How can a small helical protein hold a patch of surface that is greasy in the middle and charged around the edge? The target is a RelE/ParE family toxin of a type II toxin-antitoxin system, from Cyanophyceae; the sequence shown may be one domain of it. The binder is a 91-residue minibinder. The structures and the verdicts here are computed, not measured: a prediction model's score for the interface, rather than any assay, decides each label.

Target sequence: MFRINSSNKFKRSYKELLKRYYKGEKAKKVFQDCIAQIVKNLSSNPFLPNSFAEGWPGSLSKSEEWEFRKYYFDMPNLRGAAGQGRLMYLVDRTQNVIELAWIYTHSEFPKRPPDKNLKQLLAELMESQQEEENLSESNDDEEESISSNDR

Starting binder sequence: SEEKTRMALQLAALIKRMLELPGEYPLEDLPHILQMIKTNIAVMDDLLNNPAAQPTPEDAAELERLYPEHEQYYKDLKAFYDRKKAAEEAQ

A model of the two together, with the target as the first chain:
Amino acid sequence: MFRINSSNKFKRSYKELLKRYYKGEKAKKVFQDCIAQIVKNLSSNPFLPNSFAEGWPGSLSKSEEWEFRKYYFDMPNLRGAAGQGRLMYLVDRTQNVIELAWIYTHSEFPKRPPDKNLKQLLAELMESQQEEENLSESNDDEEESISSNDR
Amino acid sequence: SEEKTRMALQLAALIKRMLELPGEYPLEDLPHILQMIKTNIAVMDDLLNNPAAQPTPEDAAELERLYPEHEQYYKDLKAFYDRKKAAEEAQ
Repeated sequence: MFRINSSNKFKRSYKELLKRYYKGEKAKKVFQDCIAQIVKNLSSNPFLPNSFAEGWPGSLSKSEEWEFRKYYFDMPNLRGAAGQGRLMYLVDRTQNVIELAWIYTHSEFPKRPPDKNLKQLLAELMESQQEEENLSESNDDEEESISSNDR
Repeated sequence: SEEKTRMALQLAALIKRMLELPGEYPLEDLPHILQMIKTNIAVMDDLLNNPAAQPTPEDAAELERLYPEHEQYYKDLKAFYDRKKAAEEAQ
């Protein structure tokens, strides 16, 4: 199982889709449940047949740990370009972490979000996760040091 | 298996929806759709021909309908992709 982190950009893009396309409590619930199920499926297997490795933005060439991926899905009860959902995420197979980056439809971006925005976002997500891991290791080392000092 | 059949039917529905607007996709998305079709053909072939799979008669009938449909999807989209790629390289 992969641990799921939601970036601020993912949360904002998710809220924008919800507001733009789904009116009323029932329709919003349908979309929310759809995305929750997708996230649950990705947590179990981030390499599903409707997901693919995505080209890194610009010259942002990545660590051996992280893979940038795109997941294709149907937007509930929508047709045409607005019905063509995309979810972008990062996968760290060493730490078993998924960073949800951006959710959008073909109507918002016919190709994908601009490379400048993606480059900044992805670099921030990978840096943020590394900092959390370093703090965890630091705390463990400090606890071990404290135990040694009790001698 | 029932789970594998359900996934194949869901992927088939996604592929059909995507192919409603093939001209709207950028060149780099078309290989992904082609791969989805190819993957689903392989899954459906296994479900129909593997004795251990044992789909229900209703599911088997639907898979038998979808299989030649997916073969045609692949052929048509591949031809479209090759033309689009050649046109963009000529510019």

At the centre of the target site, Phe52, Tyr72 and Phe73 offer aromatic surface. Around them lie basic residues (Lys70, Arg79, Arg86, Lys111), acidic ones (Glu54, Asp74) and polar ones (Asn50, Gln84, His106). The binder meets this patch with its first two helices and the loop between them. A good binder side chain must therefore match its immediate neighbours in size, polarity and charge. Each candidate below changes one or two residues of the incumbent, the best design so far, which at first is the starting design.

## Candidate 1: Glu24→Pro and Glu28→Asp

In the incumbent, Glu24 sits in the loop between the helices, and its backbone hydrogen-bonds to target His106. Glu28, on helix 2, packs against target Lys111 and forms a salt bridge with it. What happens when the loop residue becomes proline and the acid on the helix is shortened?

Result: Predicted binding is far weaker, and the incumbent stays. The model no longer places either new residue with confidence. Proline restricts the backbone, which is the very part of residue 24 that makes the contact, so this mutation may be the more disruptive one, but the pair was not separated.

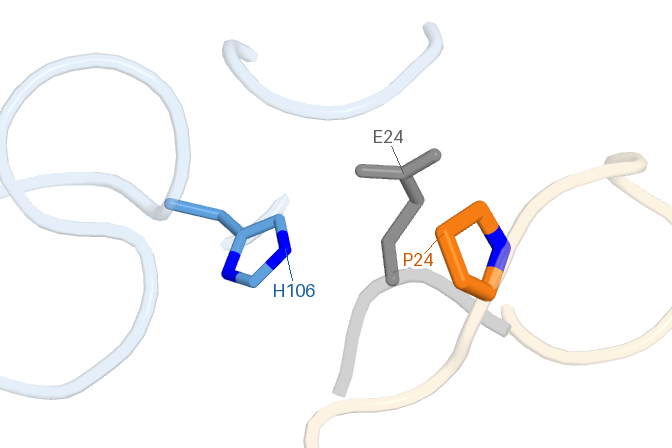
Close-up of Glu24→Pro near target His106, with the variant laid onto the earlier design's pose: old side chain gray, new one orange, target residues blue. In every panel, a dashed line is a polar contact in that particular model; the text counts only contacts that most of the models share.

## Candidate 2: Glu28→Arg

Glu28 again, this time alone. Its acid pairs with the basic Lys111 of the target. What does a long, positively charged side chain do here?

Result: The mutation is predicted to be strongly deleterious, and the incumbent stands. No reliable position emerges for Arg28. The likely reason is charge: arginine puts a positive group where a negative one had faced a lysine.

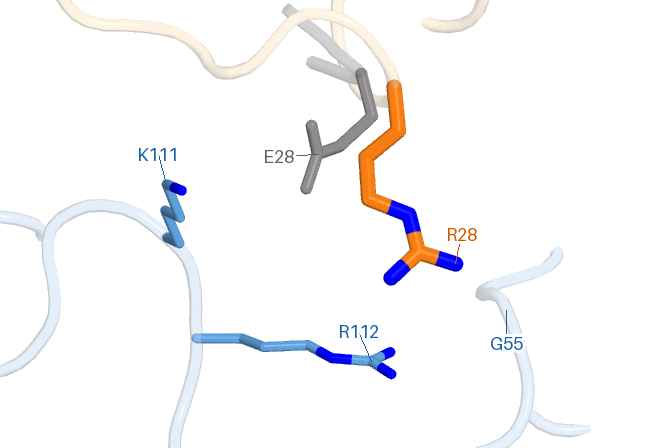
Close-up of Glu28→Arg with target residues Gly55, Lys111 and Arg112.

## Candidate 3: Leu11→Ala and His32→Phe

Leu11, on helix 1, lies only at the margin of target Pro49 and Asn50. His32, on helix 2, packs against Phe52 and Tyr72 and also hydrogen-bonds to Tyr72. Can phenylalanine replace the histidine in such aromatic company, while Leu11 is trimmed to alanine?

Result: The modelled interface deteriorates badly, and the incumbent is kept. Neither new residue has a trustworthy placement. Phenylalanine is aromatic but cannot make the hydrogen bond to Tyr72, which may explain part of the loss; the share due to Leu11→Ala is unknown.

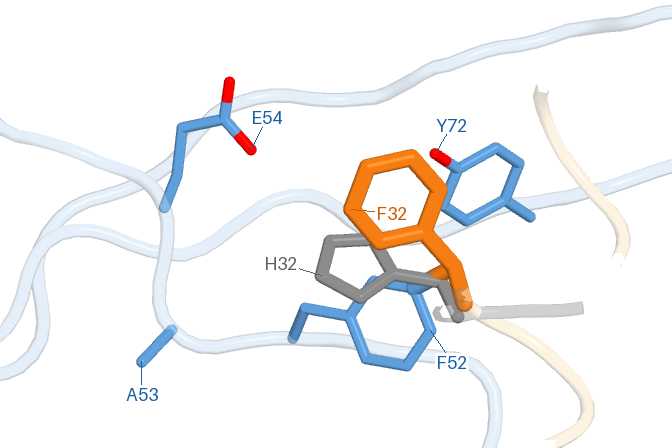
Close-up of His32→Phe with target residues Phe52, Ala53, Glu54 and Tyr72.

## Candidate 4: Leu14→Trp

Leu14, on helix 1, packs against target Asn50, Tyr72 and Phe73, at the greasy centre of the site. Would a larger aromatic side chain cover more of it?

Result: It is predicted to impair binding severely, so Leu14 remains in the incumbent. The model loses confidence in where Trp14 goes. Tryptophan is much bulkier than leucine, and the space between helix and target is probably too small for it.

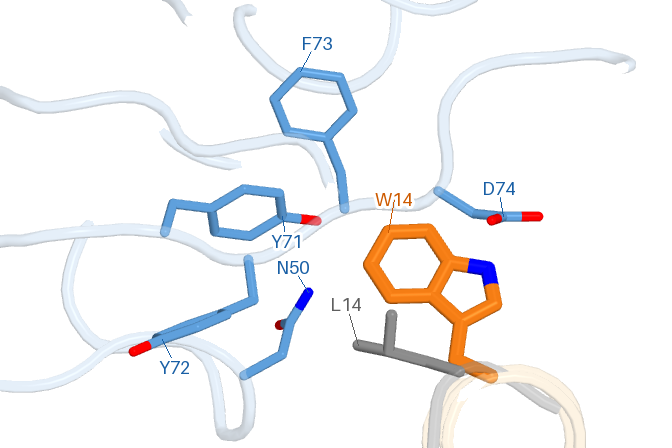
Close-up of Leu14→Trp with target residues Asn50, Tyr71, Tyr72, Phe73 and Asp74.

## Candidate 5: Arg17→Glu

Arg17, on helix 1, packs against target Asp74, and its side chain hydrogen-bonds to the backbone of Leu78. Its own backbone hydrogen-bonds to Gln84. It also lies close to Arg79, a like charge. Does reversing the charge relieve one clash or create another?

Result: The predicted effect is negative, and large; the incumbent is unchanged. Glu17 has no dependable modelled position. Glutamate would suit Arg79 but not Asp74, and the outcome suggests that Asp74 and the contact at Leu78 matter more.

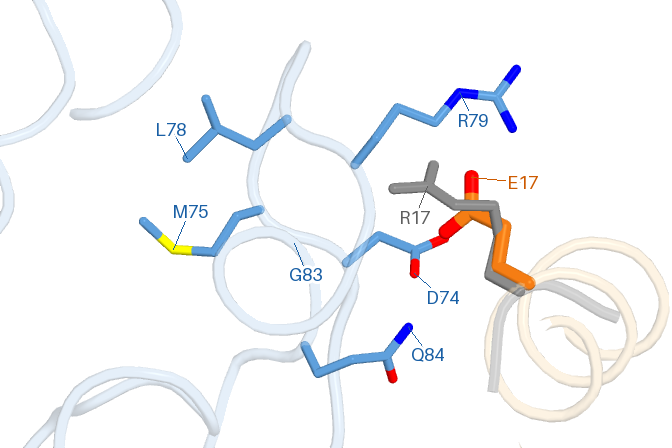
Close-up of Arg17→Glu, the variant laid onto the earlier design's pose, with target residues Asp74, Met75, Leu78, Arg79, Gly83 and Gln84.

## Candidate 6: Met18→Ser

Met18, on helix 1, packs against target Tyr72. How much does the interface depend on this greasy contact?

Result: The mutation is predicted to be neutral, and the incumbent is retained. Ser18 keeps no steady contact with the target. Since losing the methionine's packing costs nothing visible, its neighbours probably supply most of the hold on Tyr72.

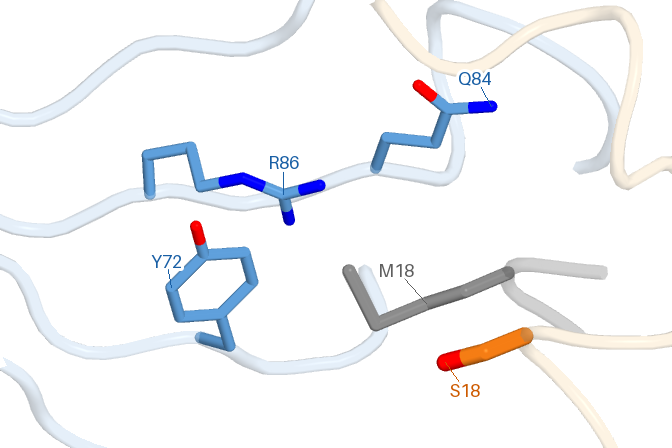
Close-up of Met18→Ser with target residues Tyr72, Gln84 and Arg86.

## Candidate 7: His32→Trp

His32 packs against Phe52 and Tyr72 and hydrogen-bonds to Tyr72. Phenylalanine has been tried here alongside a second mutation; what does tryptophan do by itself?

Result: Predicted binding drops sharply, leaving His32 in the incumbent. Trp32 cannot be placed with confidence. It is aromatic like histidine but considerably larger, so poor fit is a reasonable inference.

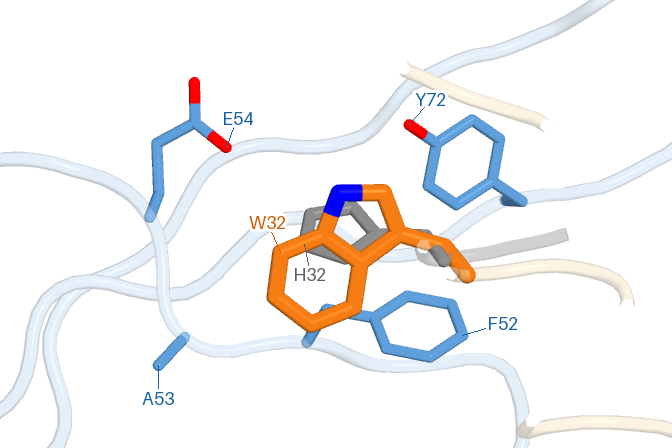
Close-up of His32→Trp with target residues Phe52, Ala53, Glu54 and Tyr72.

## Candidate 8: Pro26→Asp and Glu71→Gln

Pro26, in the loop, packs against target Lys111. Glu71, on helix 3, has no steady contact with the target. What follows from putting an acid beside the lysine and removing a charge far from the interface?

Result: Predicted binding is stronger, and this candidate becomes the incumbent, carrying Asp26 and Gln71 forward. Asp26 still packs against Lys111, Gln71 still touches nothing on the target, and Glu28 now lies close to Glu54, a like charge. An acid near a lysine is a plausible source of the gain, but the two mutations were never tested apart.

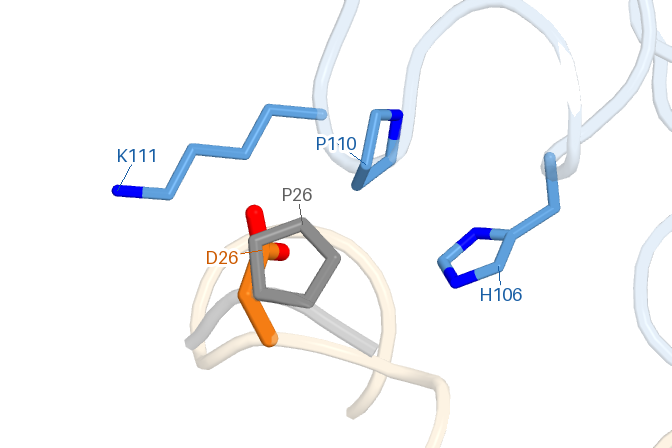
Close-up of Pro26→Asp with target residues His106, Pro110 and Lys111.

## Candidate 9: Leu21→Trp and Asp29→Gln

Leu21, where helix 1 gives way to the loop, packs against target Gly80. Asp29, on helix 2, forms salt bridges with Lys70 and Arg86, and it packs against and hydrogen-bonds to Tyr72. Can a neutral amide stand in for the acid while Leu21 grows into tryptophan?

Result: The modelled interface is much worse, and the incumbent holds. Trp21 still packs against Gly80, but the Gln29 side chain now hydrogen-bonds to the backbone of Pro110 and Lys111 instead. Glutamine has no charge to offer Lys70 and Arg86, a likely cost, though Trp21 may contribute too.

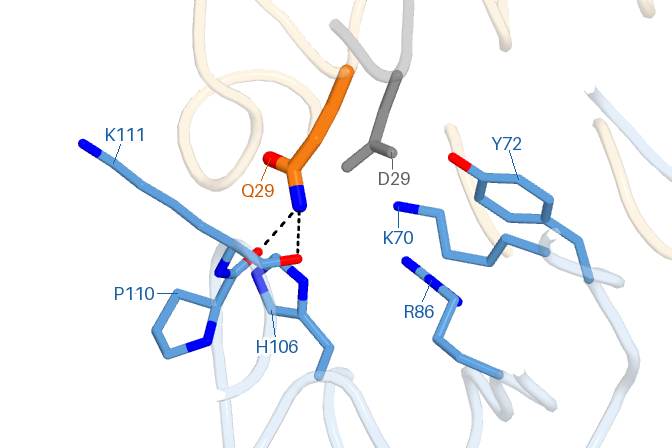
Close-up of Asp29→Gln with target residues Lys70, Tyr72, Arg86, His106, Pro110 and Lys111.

## Candidate 10: Glu24→His and His32→Met

In the incumbent, Glu24 packs against target His106 and hydrogen-bonds to it through both backbone and side chain. His32 keeps its packing on Phe52 and Tyr72 and its hydrogen bond to Tyr72. Does the site accept histidine in the loop and a flexible, greasy methionine on the helix?

Result: This pair is predicted to be highly deleterious, so the incumbent stays. Neither residue gains a credible position. Methionine cannot replace histidine's hydrogen bond to Tyr72, and His24 lacks glutamate's acid; which loss weighs more is not resolved.

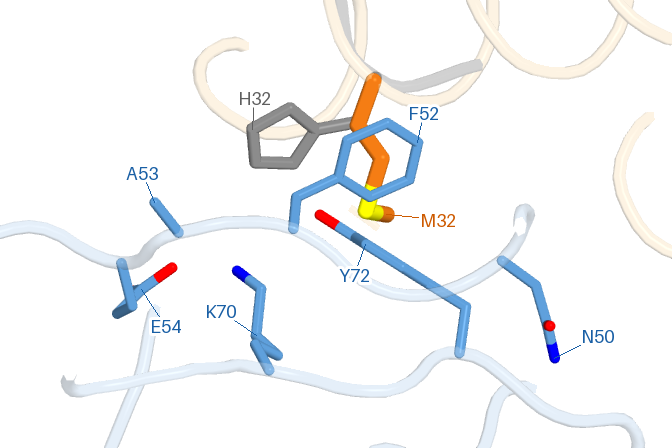
Close-up of His32→Met, the variant laid onto the earlier design's pose, with target residues Asn50, Phe52, Ala53, Glu54, Lys70 and Tyr72.

## Candidate 11: Leu14→His

Leu14 packs against Asn50, Tyr72 and Phe73. Could a polar ring do the same work and add hydrogen bonds?

Result: Predicted binding is weaker, and Leu14 stays. The His14 side chain does hydrogen-bond to Asp74 and to the backbone of Tyr72, and it packs against Tyr72, Phe73 and Asp74. Meanwhile Arg17 loses its salt bridge with Asp74 and its backbone hydrogen bond to Gln84, and Tyr25 loses its own bond to Gln84. The new polar contacts seem not to repay those losses.

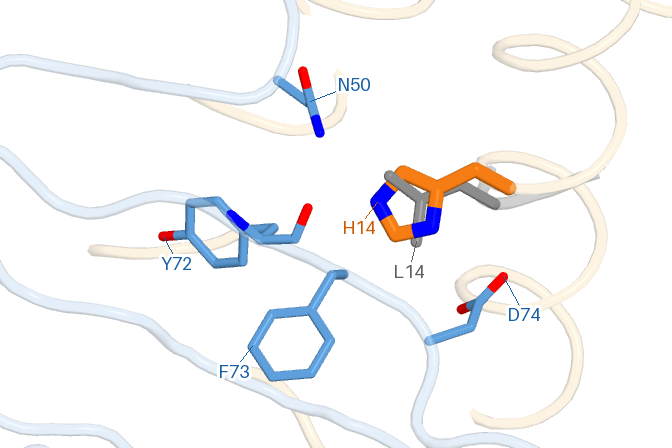
Close-up of Leu14→His with target residues Asn50, Tyr72, Phe73 and Asp74.

## Candidate 12: Leu11→Phe and Met36→Ala

Leu11 sits at the fringe, near Pro49 and Asn50. Met36, on helix 2, packs against Asn50, Phe52 and Tyr72. What if bulk is added at the edge and removed nearer the centre?

Result: The predicted effect is strongly negative, and the incumbent survives. The model commits to no position for either residue. Alanine is too short to replace methionine's greasy packing, which may account for much of the damage, but Phe11 cannot be excluded.

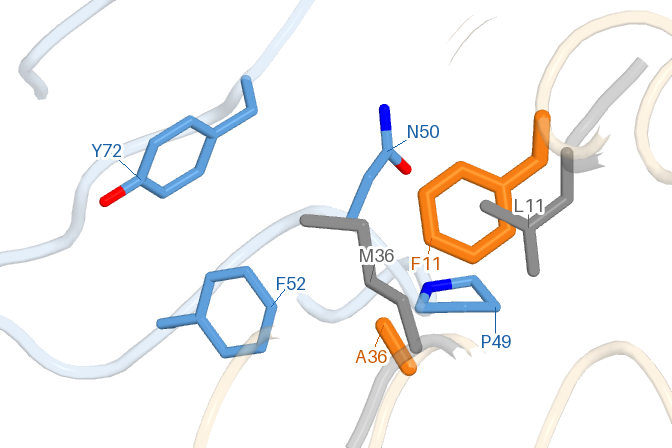
Close-up of Met36→Ala and Leu11→Phe with target residues Pro49, Asn50, Phe52 and Tyr72.

## Candidate 13: Leu14→Asn and Arg17→Asn

Leu14 packs on Asn50, Tyr72 and Phe73. Arg17 forms a salt bridge with Asp74, and its side chain also hydrogen-bonds to the backbone of Leu78. Can two short, neutral amides hold this stretch of helix 1?

Result: The pair is predicted to impair binding, and the incumbent remains. Asn14 hydrogen-bonds to the backbone of Tyr72 and packs against Asp74; Asn17 packs against Asp74 and hydrogen-bonds to it. Asparagine provides neither leucine's greasy surface nor arginine's charge, a probable reason for the loss as a whole.

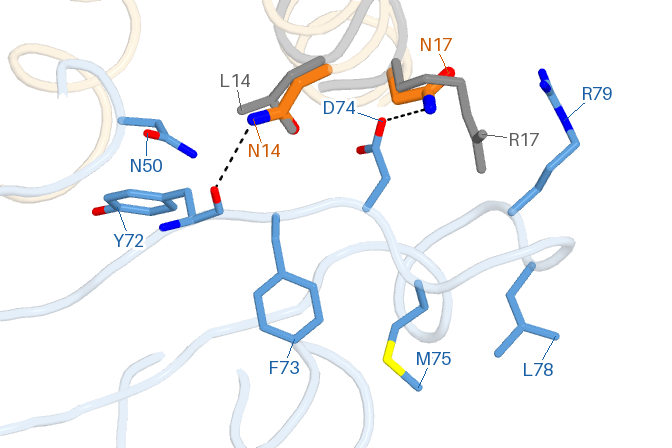
Close-up of Arg17→Asn and Leu14→Asn with target residues Asn50, Tyr72, Phe73, Asp74, Met75, Leu78 and Arg79.

## Candidate 14: Ile33→Leu

Ile33 is on helix 2 but has no steady contact with the target. Can exchanging one greasy side chain for another of the same size matter here?

Result: The mutation is predicted to be beneficial, and the incumbent now carries Leu33 along with Asp26 and Gln71. Leu33 makes no steady target contact either, so the contacts do not explain the gain. An effect within the binder itself is possible, but nothing here shows it.

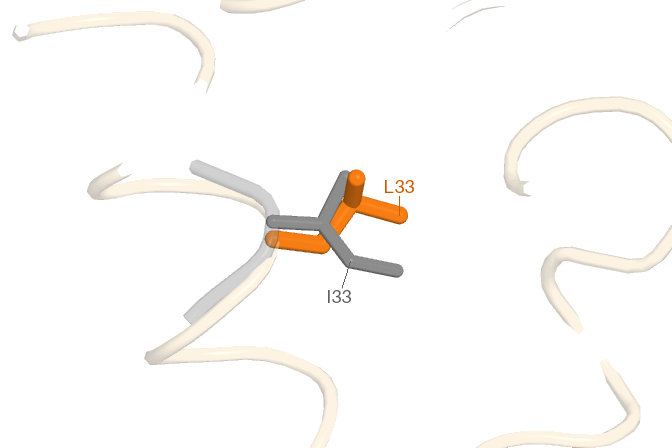
Close-up of Ile33→Leu, with no target residue close enough to be drawn.

## Candidate 15: Lys16→Arg and Tyr25→Phe

Lys16, on helix 1, has no steady target contact. Tyr25, in the loop, hydrogen-bonds to target Gln84. What is the tyrosine's hydroxyl worth?

Result: The modelled interface deteriorates, and Lys16 and Tyr25 are kept. Phe25 only grazes Gln84 and Arg86, Arg16 touches nothing, and Met7 newly packs against Pro49. Losing the hydroxyl, and with it the bond to Gln84, is the likeliest cause, although two mutations were made.

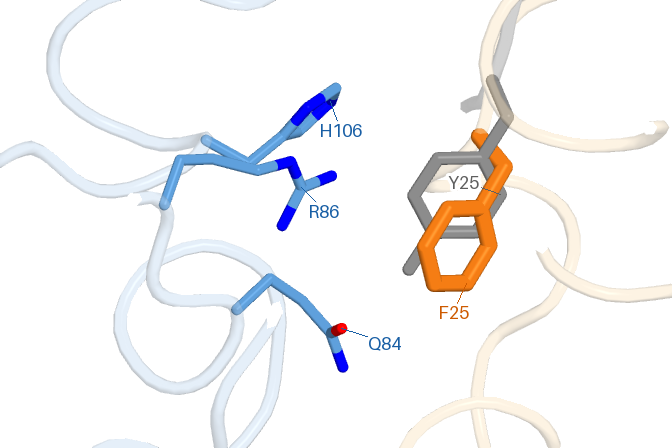
Close-up of Tyr25→Phe with target residues Gln84, Arg86 and His106.

## Candidate 16: Glu28→Ser and His32→Val

In this incumbent, Glu28 lies near the like-charged Glu54. His32 packs against Phe52 and Tyr72 and hydrogen-bonds to Tyr72. Does it help to remove the acid and put a compact greasy residue at 32?

Result: Predicted binding is far weaker, and the incumbent is unaltered. Val32 still packs on Phe52 and Tyr72, Ser28 hardly reaches Lys111, and Asp26 gains a salt bridge with Lys111. However, Asp29 loses both its packing and its hydrogen bond at Tyr72. Valine cannot hydrogen-bond to Tyr72 through its side chain, so polar contact there may be what is missed.

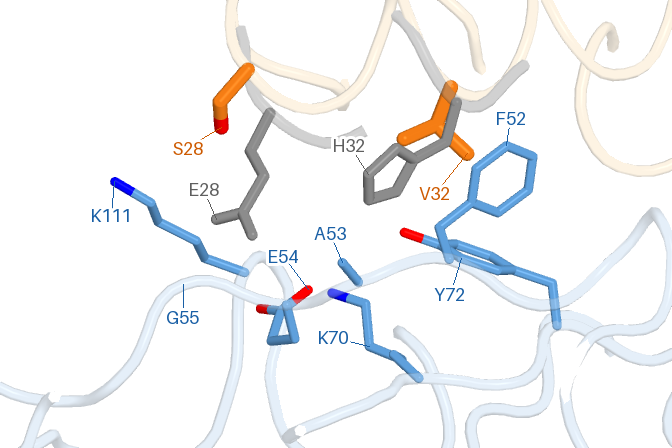
Close-up of His32→Val and Glu28→Ser with target residues Phe52, Ala53, Glu54, Gly55, Lys70, Tyr72 and Lys111.

## Candidate 17: Glu24→Leu

Glu24 packs against target His106, and its backbone hydrogen-bonds there. If the backbone does the bonding, can the side chain simply be greasy?

Result: It is predicted to be severely deleterious, so Glu24 stays. Leu24 keeps the backbone bond and packs against Gly80, Ala81 and His106, more neighbours than before. The contacts alone do not explain the loss; the missing acidic group is a tentative reason.

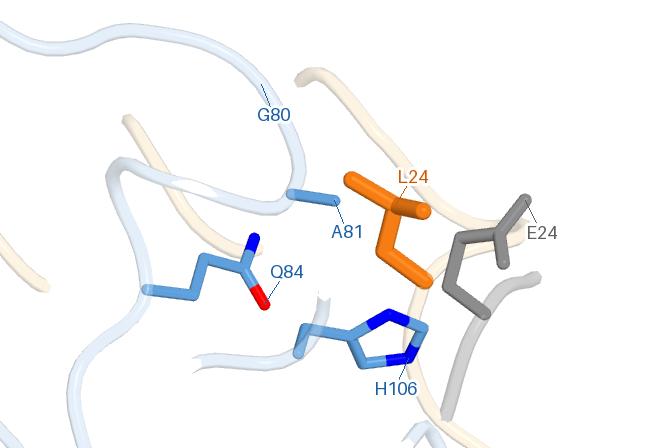
Close-up of Glu24→Leu with target residues Gly80, Ala81, Gln84 and His106.

## Candidate 18: Arg65→Lys

Arg65, on helix 3, has no steady contact with the target. Does swapping one positive side chain for another change anything?

Result: The prediction is essentially unchanged, and the incumbent keeps Arg65. Lys65 also stays clear of the target, while Met7 gains packing on Pro49. A conservative swap away from the interface would be expected to matter little.

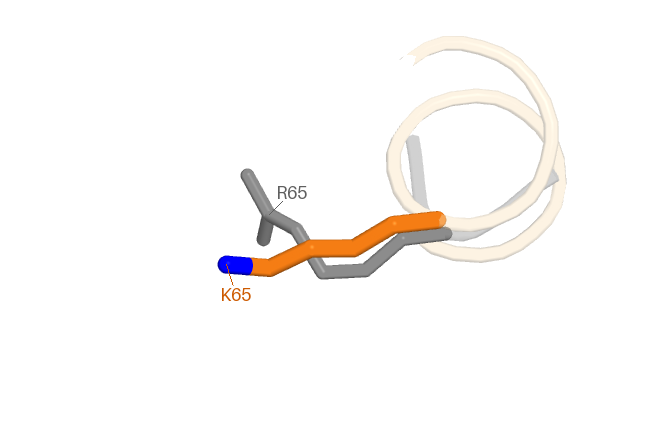
Close-up of Arg65→Lys, with no target residue close enough to be drawn.

## What this site asks of a binder

The best design overall is the incumbent left standing: the starting sequence with Pro26→Asp, Ile33→Leu and Glu71→Gln. It is predicted to bind better than the start.

Final binder sequence: SEEKTRMALQLAALIKRMLELPGEYDLEDLPHLLQMIKTNIAVMDDLLNNPAAQPTPEDAAELERLYPEHQQYYKDLKAFYDRKKAAEEAQ

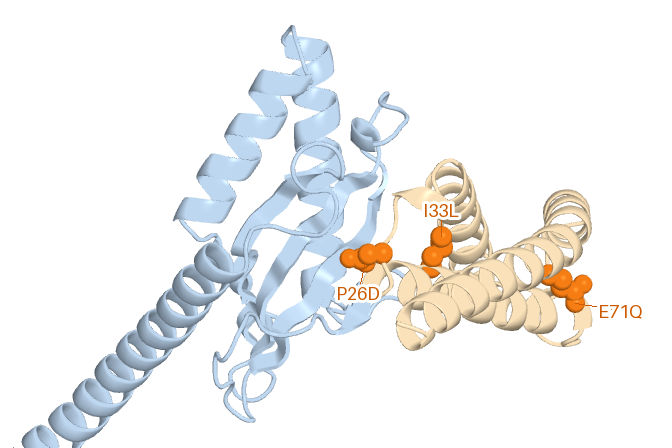
The whole final complex, target pale blue and binder pale orange, with the side chains that differ from the start as orange spheres.

The predictions favor a mid-sized greasy residue at 14, facing Tyr72 and Phe73: tryptophan and histidine both do worse there, as does asparagine in a pair. At 32 they favor histidine, which combines packing on Phe52 and Tyr72 with a hydrogen bond; tryptophan fails alone, and phenylalanine, methionine and valine fail in pairs.

Charge should be matched around the rim. Position 17 wants a positive side chain opposite Asp74, and 28 does not tolerate arginine near Lys111. Glutamate is favored at 24, where leucine fails alone even with its backbone bond intact. Less certainly, because the evidence comes from paired mutations, the site favors an acid at 26 and 29, tyrosine at 25 and methionine at 36.

Position 18 appears free to vary, and so does 65, away from the interface. The gain from leucine at 33 is a reminder that contacts do not account for everything. What to avoid is oversized aromatics at 14 and 32, like charges facing each other, and the assumption that more contacts mean a better predicted interface.